The binder, a nanobody, covered a patch of strands and neighbouring loops on its target, a cytochrome b5 heme-binding domain-containing protein from Smittium. All structures and outcomes here were computed rather than measured, and real binding may differ.

Target sequence: MPVASNKESGNRRLPRFARLKPGHSHLDWIKLTTSNVDLRGVDSIRPYSLEEVSKHNKRSDCWMIINNRIYNVTPYLPFHPGGKGELMRAAGKDGTQLFMEYHSWVNPHSMLKACLVGFLS

Starting nanobody, numbered sequentially along the chain rather than by an antibody scheme: EVQLVESGGGLVRAGGSLRLSCAASLRSSYFRIDLMGWFRQDPGKEREFVAAIEWSDGRTSYPDSVKGRFTISKDNARNAVYLQMNNLKPEDTAVYYCAVWSINYLRDEVFRYWGQGTQVTVSS

A model of the two together, with the target as the first chain:
């Protein structure tokens, strides 16, 4: 029977979604990134070492390396479809794979360019 | 590709000034400069960040060790950056390297290039 009643999630590719607070949809994120708000949290872009990036590993101060670019993802955490805790697993580290699990057909830079803080040195 | 050529290094007494230059020769019409900067390296040590300038709006960044003494500037027409180094100290002695970063949005890649370096020596 090709449609067995065994519907357990183990055979399906389902992203895990968190319940986000009102005002934190993807559309709300786009509105925020196209506003005049400075989401970088730094005065200017510069190169950083892995050690420097690793210090930004808290929910109140979270940086992430995605495709060799460094982003301040602190303002994005409430908007992440997998929830804050999921994204924090790569806080201060390379989170390219983790991020792409939720955004496999979207260029990460197009989502996060307003948060760019620099490049790995 | 890009080729970086530094110049302006030399020997100077403490308290003196030097101006370093770095010109980028662009081999591709699609190469876009996003960030240029300077690093320095003492023998046996890792490279140290010295200065950077954003290509789009000219914002600059410096570590505390050189802030107020060093100034980075750019010339968009020449694809060049300059480092004005004032009130030089013996601890500023190092090989100074120019660097450039470029995002290739088509390939979702970041390219980084280094120059060959120029020696700065500050005698007491």
């Amino acid at each position: 029977m090709p449609v067995a009643s065994n519907k357990e999630s183990g055979n399906r590719r389902l992203p895990r979604f968190a319940r986000l607070k009102p005002g934190h949809s993807h559309l709300d994120w786009i509105k925020l990134t196209t506003s005049n708000v400075d989401l970088r949290g730094v005065d200017s872009i510069r190169p950083y070492s892995l050690e420097e990036v690793s210090k930004h590993n808290k929910r109140s101060d979270c940086w992430m390396i995605i495709n060799n670019r460094i982003y301040n993802v602190t303002p994005y955490l409430p908007f992440h479809p997998g929830g804050k805790g999921e994204l924090m697993r790569a806080a201060g580290k390379d989170g390219t794979q983790l991020f792409m699990e939720y955004h496999s057909w979207v260029n990460p830079h197009s989502m996060l360019k307003a948060c760019l803080v620099g490049f790995l040195s | 590709e890009v080729q970086l050529v530094e110049s302006g290094g030399g020997l100077v007494r403490a308290g003196g000034s030097l101006r370093l230059s770095c010109a980028a020769s662009l081999r591709s019409s699609y190469f876009r400069i996003d960030l240029m900067g300077w690093f320095r390296q003492d023998p046996g040590k890792e490279r140290e960040f010295v200065a950077a300038i954003e290509w789009s709006d000219g914002r600059t960044s410096y570590p505390d060790s050189v802030k107020g003494r060093f100034t980075i500037s750019k010339d968009n027409a020449r694809n060049a950056v300059y480092l004005q180094m004032n009130n030089l100290k013996p601890e500023d002695t190092a090989v100074y390297y120019c660097a450039v970063w470029s995002i290739n949005y088509l390939r979702d890649e970041v390219f980084r290039y280094w120059g060959q370096g120029t020696q700065v020596t500050v005698s007491s």

In the starting model, binder L35 in CDR1 and W101 and V110 in CDR3 gathered around target F119, while framework residues F39 and F49 lay against target P47. CDR2 followed the target from D43 to R46, and binder D108 formed a salt bridge with target R69. Each variant was built on the working design, the best one so far, and compared with it.

Introducing D57->T and R112->L into the binder left its predicted affinity about unchanged. Position 57 in CDR2 had no lasting contact with either side chain. In CDR3, R112 had hydrogen-bonded to the backbone of target S121, and leucine rested against that residue instead. Elsewhere, binder V110 gained a backbone hydrogen bond to target N68 while binder E54 lost its bond to target I45, among other shifts that may have cancelled out. Neither substitution was kept.

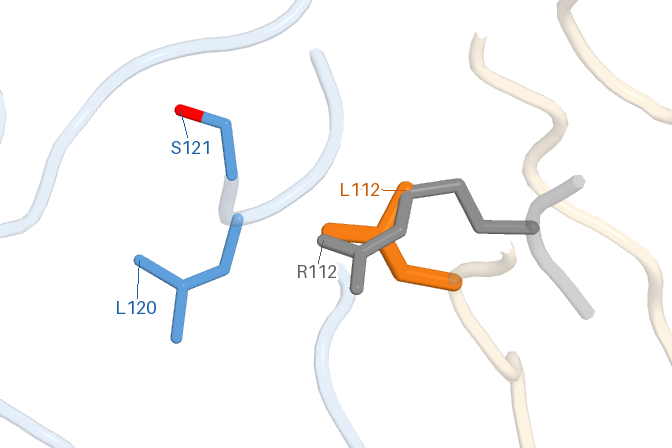
Binder R112->L beside target L120 and S121, with the old side chain gray, the new one orange and target residues blue. Here and below, any dashes link polar atoms that lie close in one sampled model; the description keeps to bonds found in a majority of the models.

L35->Y likely made a far poorer binder than the working design, according to the prediction. Leucine had nestled against target I45, R46 and F119, and with tyrosine the nanobody could not be placed reliably. A bulky ring with a polar tip may have fitted this largely nonpolar spot badly.

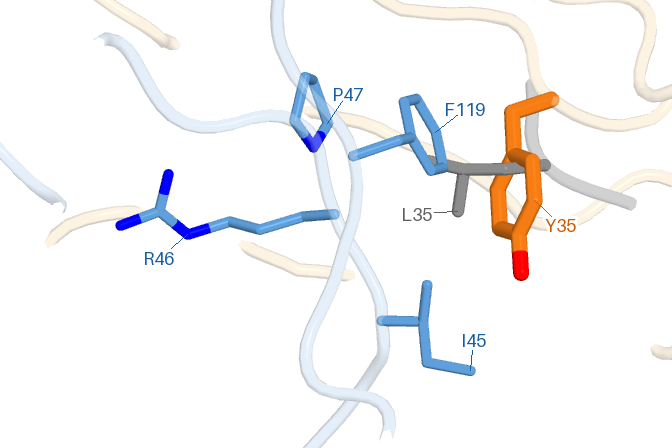
Binder L35->Y with target I45, R46, P47 and F119.

The variant carrying D108->N and V110->F was predicted to bind far less tightly. Binder D108 had engaged target N67 and R69, and binder V110 had leaned on target R69 and F119. No dependable complex emerged. Asparagine removed the charge needed for the salt bridge and phenylalanine added considerable bulk, so either could have been responsible.

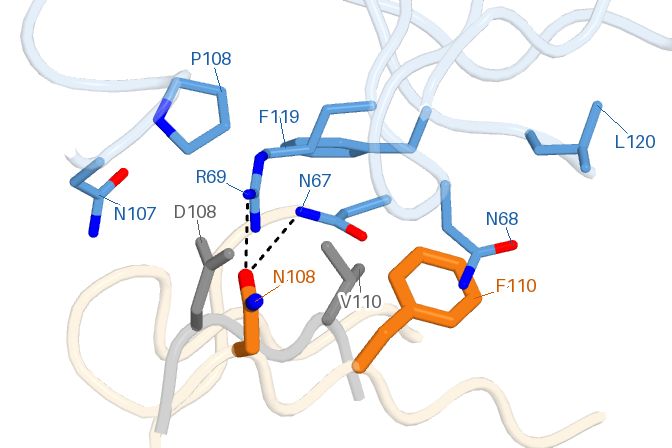
Binder D108->N and V110->F among target residues including N67, R69 and F119.

L35->Y with E54->L came out a heavy loser for predicted binding. In CDR2, E54 had touched target S44 and I45 and hydrogen-bonded to the I45 backbone, a bond that a leucine side chain cannot make. The binding mode became uncertain, but since L35->Y had done as much alone, the cost of E54->L could not be judged.

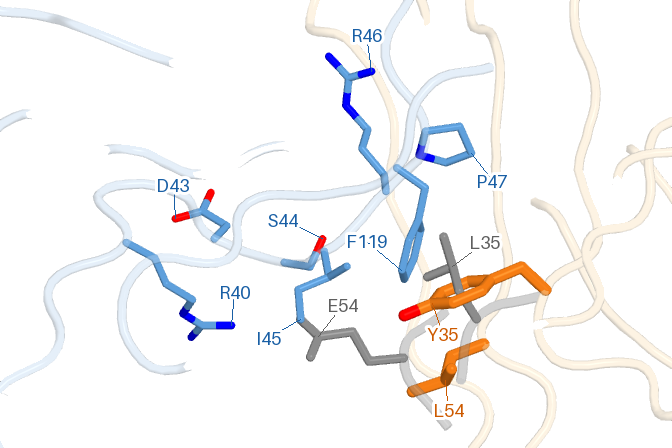
Binder L35->Y and E54->L near target S44, I45, R46 and F119.

For modelled binding to the target, S61->H with W101->F was strongly detrimental. Binder S61 had sat against target R46, while binder W101 had spanned target P47 and F119 and hydrogen-bonded to the backbone of L120. The variant gave no trustworthy arrangement to inspect. Phenylalanine lacks the ring NH of tryptophan, and histidine may have crowded target R46, but the two effects were not separated.

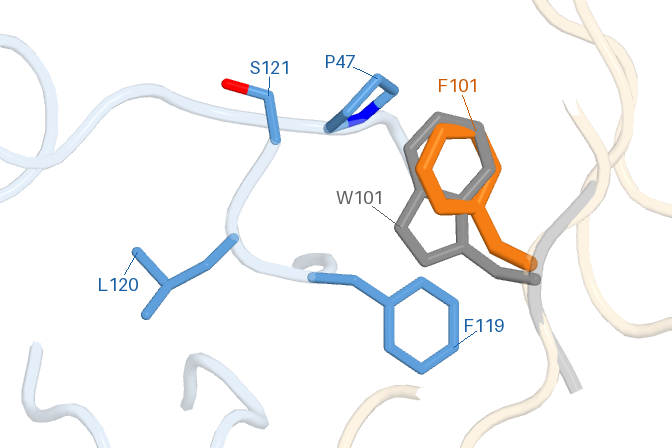
Binder W101->F, overlaid on the earlier design's pose, with target P47, F119, L120 and S121.

As a result of L35->V and D108->E, predicted affinity decreased. The shorter valine still reached target I45 and F119 but no longer R46. Glutamate kept the negative charge yet lost the salt bridge to target R69 and the hydrogen bond to N67, instead lying against N67 and making a backbone hydrogen bond with R69. Binder W101 also lost its bond to target L120. New backbone bonds from binder N104 and R107 to target R69 apparently did not compensate.

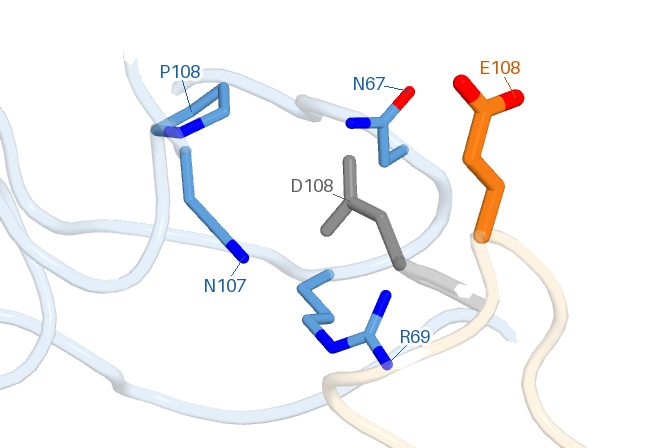
Binder D108->E with target N67, R69, N107 and P108.

Introducing R59->L and V110->I sharply decreased the computed affinity. Binder R59 had contacted target S44 and hydrogen-bonded to the backbone of D43, although it also lay near the like-charged target R40. Leucine would have removed the bond along with any repulsion, and isoleucine may have been too large beside target R69 and F119. With no reliable structure, the cause stayed open. The starting sequence remained the working design.

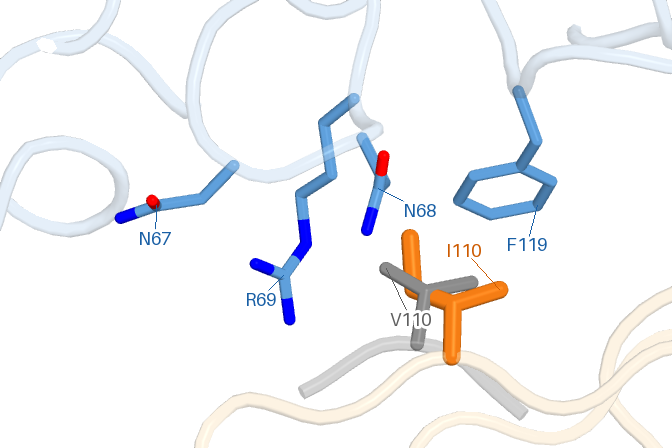
Binder V110->I with target N67, N68, R69 and F119.

With F31->S and S56->A, the nanobody was expected to be a better binder than the working design. Neither position, in CDR1 and CDR2 respectively, held a steady contact before or after. Binder D34 came to rest on target F119, while binder I103, Y105 and D108 lost contacts with target F119, H109 and N67, respectively. These contacts did not explain the gain, though an effect on loop shape was possible. Both substitutions were carried forward.

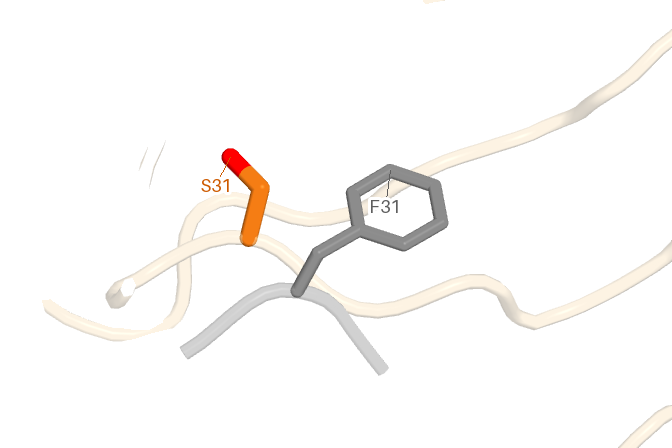
Binder F31->S, with no target residue near enough to draw.

The V110->S variant was predicted to bind much less tightly than the new working design. Valine had supplied a compact nonpolar surface against target R69 and F119, and with serine the model found no convincing placement. As a lone substitution, this suggested that a small polar side chain could not replace the hydrophobic packing at binder position 110.

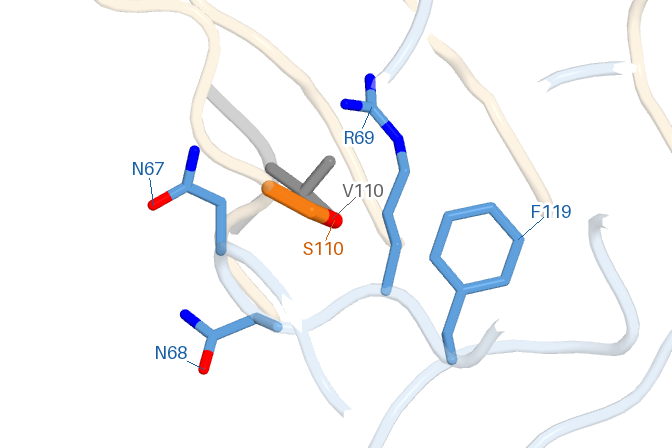
Binder V110->S with target N67, N68, R69 and F119.

L35->I was a loser for computed binding, and by a wide margin. In the working design, leucine touched target I45, R46, P47 and F119, whereas isoleucine retained only I45 and F119. The two side chains are alike in size and hydrophobicity, which pointed to shape: branching next to the backbone seemed to put target R46 and P47 out of reach.

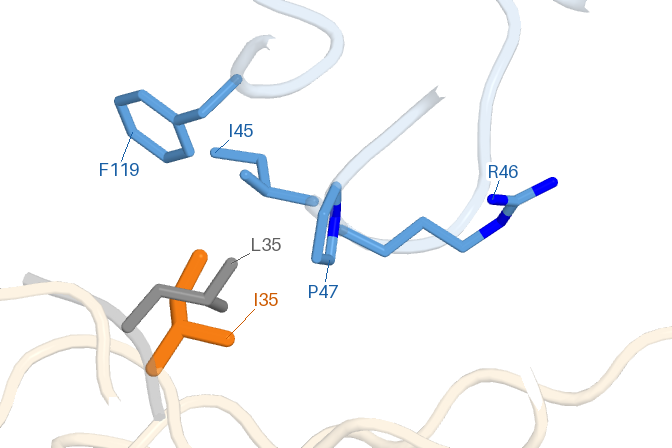
Binder L35->I with target I45, R46, P47 and F119.

For predicted binding, A52->Y was highly detrimental. This CDR2 alanine had been tucked against target R46, and tyrosine lay on target P47 instead. Binder F39 and F49 both lost P47, and F39 also lost target S121. The large ring appeared to displace the framework phenylalanines, at a cost that a new salt bridge between binder E54 and target R40 did not repay.

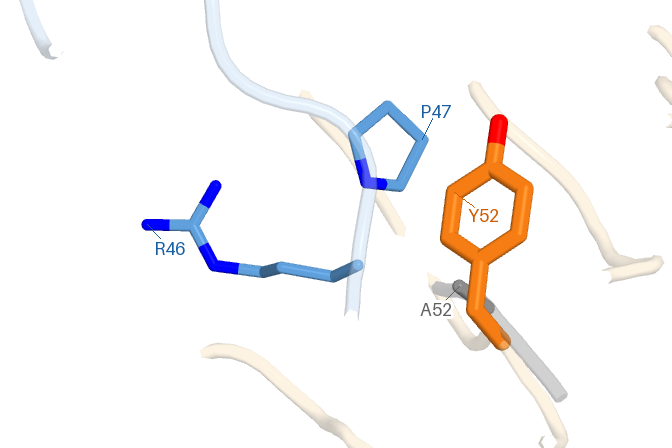
Binder A52->Y with target R46 and P47.

As a result of L35->T and D108->E, modelled affinity fell steeply, and no well-defined complex remained. Threonine offered a shorter, more polar side chain to the surface around target I45 and F119. Binder D108 had by now paired its salt bridge to target R69 with a hydrogen bond to target N107, and the longer glutamate may have misaligned both. Either substitution could have caused the drop.

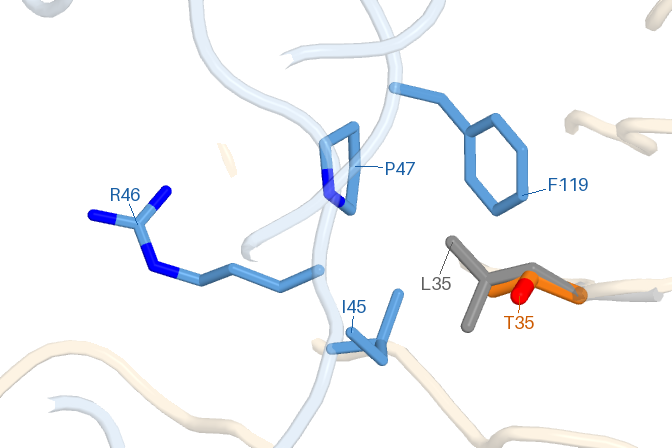
Binder L35->T, overlaid on the earlier design's pose, with target I45, R46, P47 and F119.

Introducing L35->Q and R59->I greatly decreased the expected affinity. Glutamine put a polar amide where leucine had met target I45, R46, P47 and F119, and the isoleucine side chain could not reproduce arginine's hydrogen bond to the backbone of target D43. Both were plausible costs, but the variant's placement was too uncertain to confirm either.

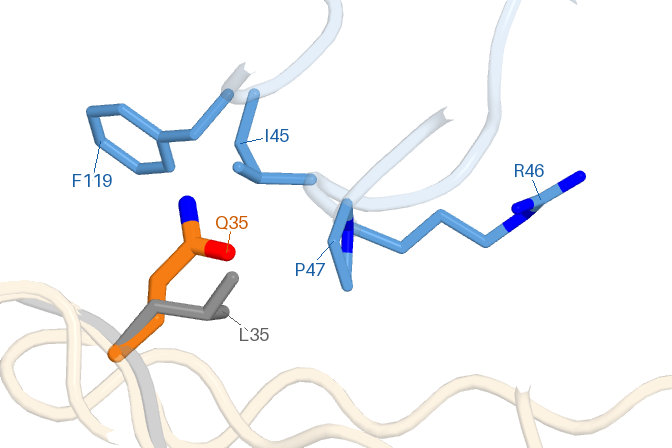
Binder L35->Q, overlaid on the earlier design's pose, with target I45, R46, P47 and F119.

D57->T with S61->N gave what was predicted to be a better binder. Binder S61 had hydrogen-bonded to target S44 and rested against R46. Asparagine preserved both interactions and added a hydrogen bond to the S44 backbone, while binder position 57 again had no lasting contact. The amide's extra reach toward the target loop was the likelier explanation, although it was never tested alone. Both substitutions entered the working design.

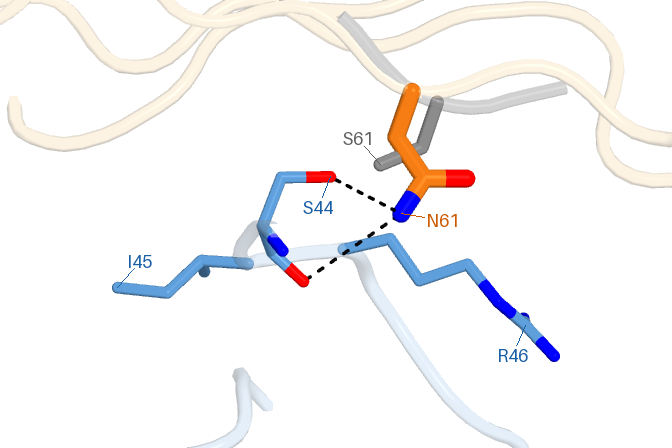
Binder S61->N with target S44, I45 and R46.

The D34->E variant was computed to bind more tightly than the working design. Both acidic side chains lay against target F119 from CDR1, and no contact appeared or disappeared elsewhere. The extra methylene may have covered the aromatic ring more fully, though the contacts alone did not show why it helped. The substitution was kept.

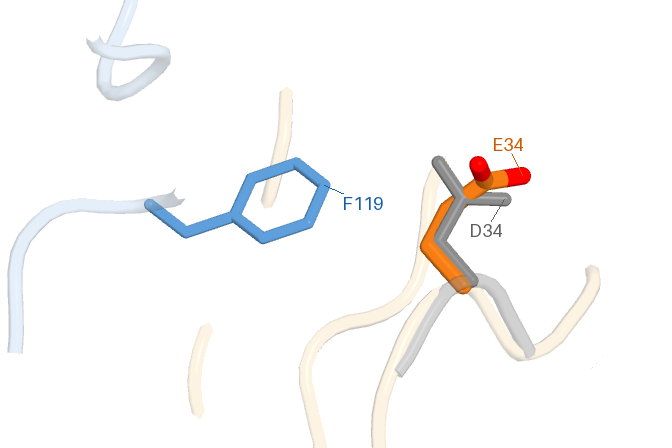
Binder D34->E beside target F119.

I103->Y counted as neutral for predicted binding. This CDR3 isoleucine had only grazed target R69. Tyrosine settled against it, but the salt bridge from binder D108 to the same arginine disappeared. One way of engaging R69 seemed to have been traded for another, and the working design kept isoleucine.

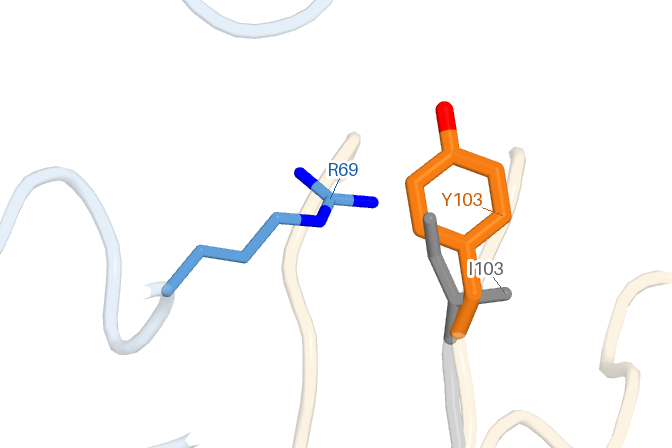
Binder I103->Y beside target R69.

For modelled binding, L35->Y with D108->T was severely detrimental. Tyrosine kept leucine's partners and added a hydrogen bond to the backbone of target I45. Threonine gave up the salt bridge to target R69 and the bond to N107 for a hydrogen bond to N67 and a backbone bond with R69. Binder N61 and E109 gained contacts, while binder T60 lost its backbone bond to target S44. The lost charge pair or strain around the tyrosine may have outweighed the additions, and the variant was set aside.

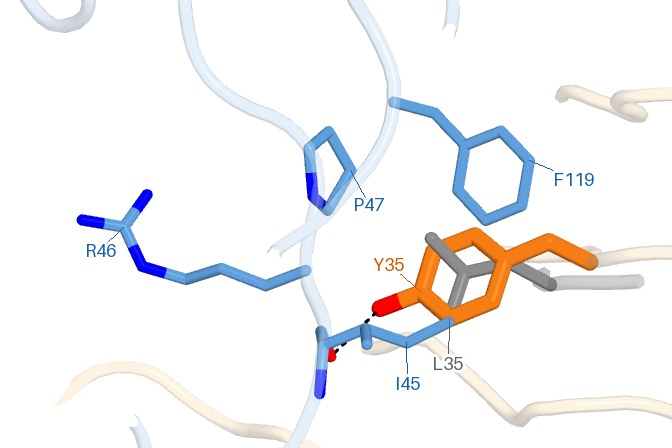
Binder L35->Y with target I45, R46, P47 and F119.

The best design overall carried F31->S, D34->E, S56->A, D57->T and S61->N. It was predicted to bind far better than the starting nanobody, with a confidently modelled interface.

Final sequence: EVQLVESGGGLVRAGGSLRLSCAASLRSSYSRIELMGWFRQDPGKEREFVAAIEWATGRTNYPDSVKGRFTISKDNARNAVYLQMNNLKPEDTAVYYCAVWSINYLRDEVFRYWGQGTQVTVSS

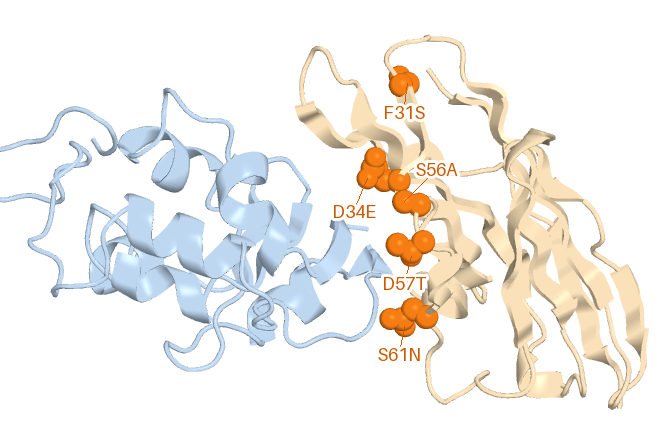
The whole final complex, with the target pale blue, the binder pale orange and side chains that differ from the start as orange spheres.

The predictions favored a closely fitted nonpolar core over target I45, R46, P47 and F119, supplied by binder L35, F39, F49, W101 and V110. Every variant that replaced L35 or V110 fared worse, though often alongside a second substitution. Lone substitutions argued against tyrosine or even isoleucine at binder position 35, serine at 110 and a large ring at 52, and in favor of glutamate over aspartate at 34.

Around that core, the favored design used polar side chains of suitable reach: binder D108 for target R69 and N107, binder N61 for target S44, and binder R59 for the backbone of target D43. These preferences, like that for binder W101, rested on paired substitutions and were less certain. Binder positions 103 and 112 appeared more tolerant. Above all, the predictions favored keeping the core's shape and avoiding extra bulk or polarity within it, even when a substitution brought a new hydrogen bond or salt bridge.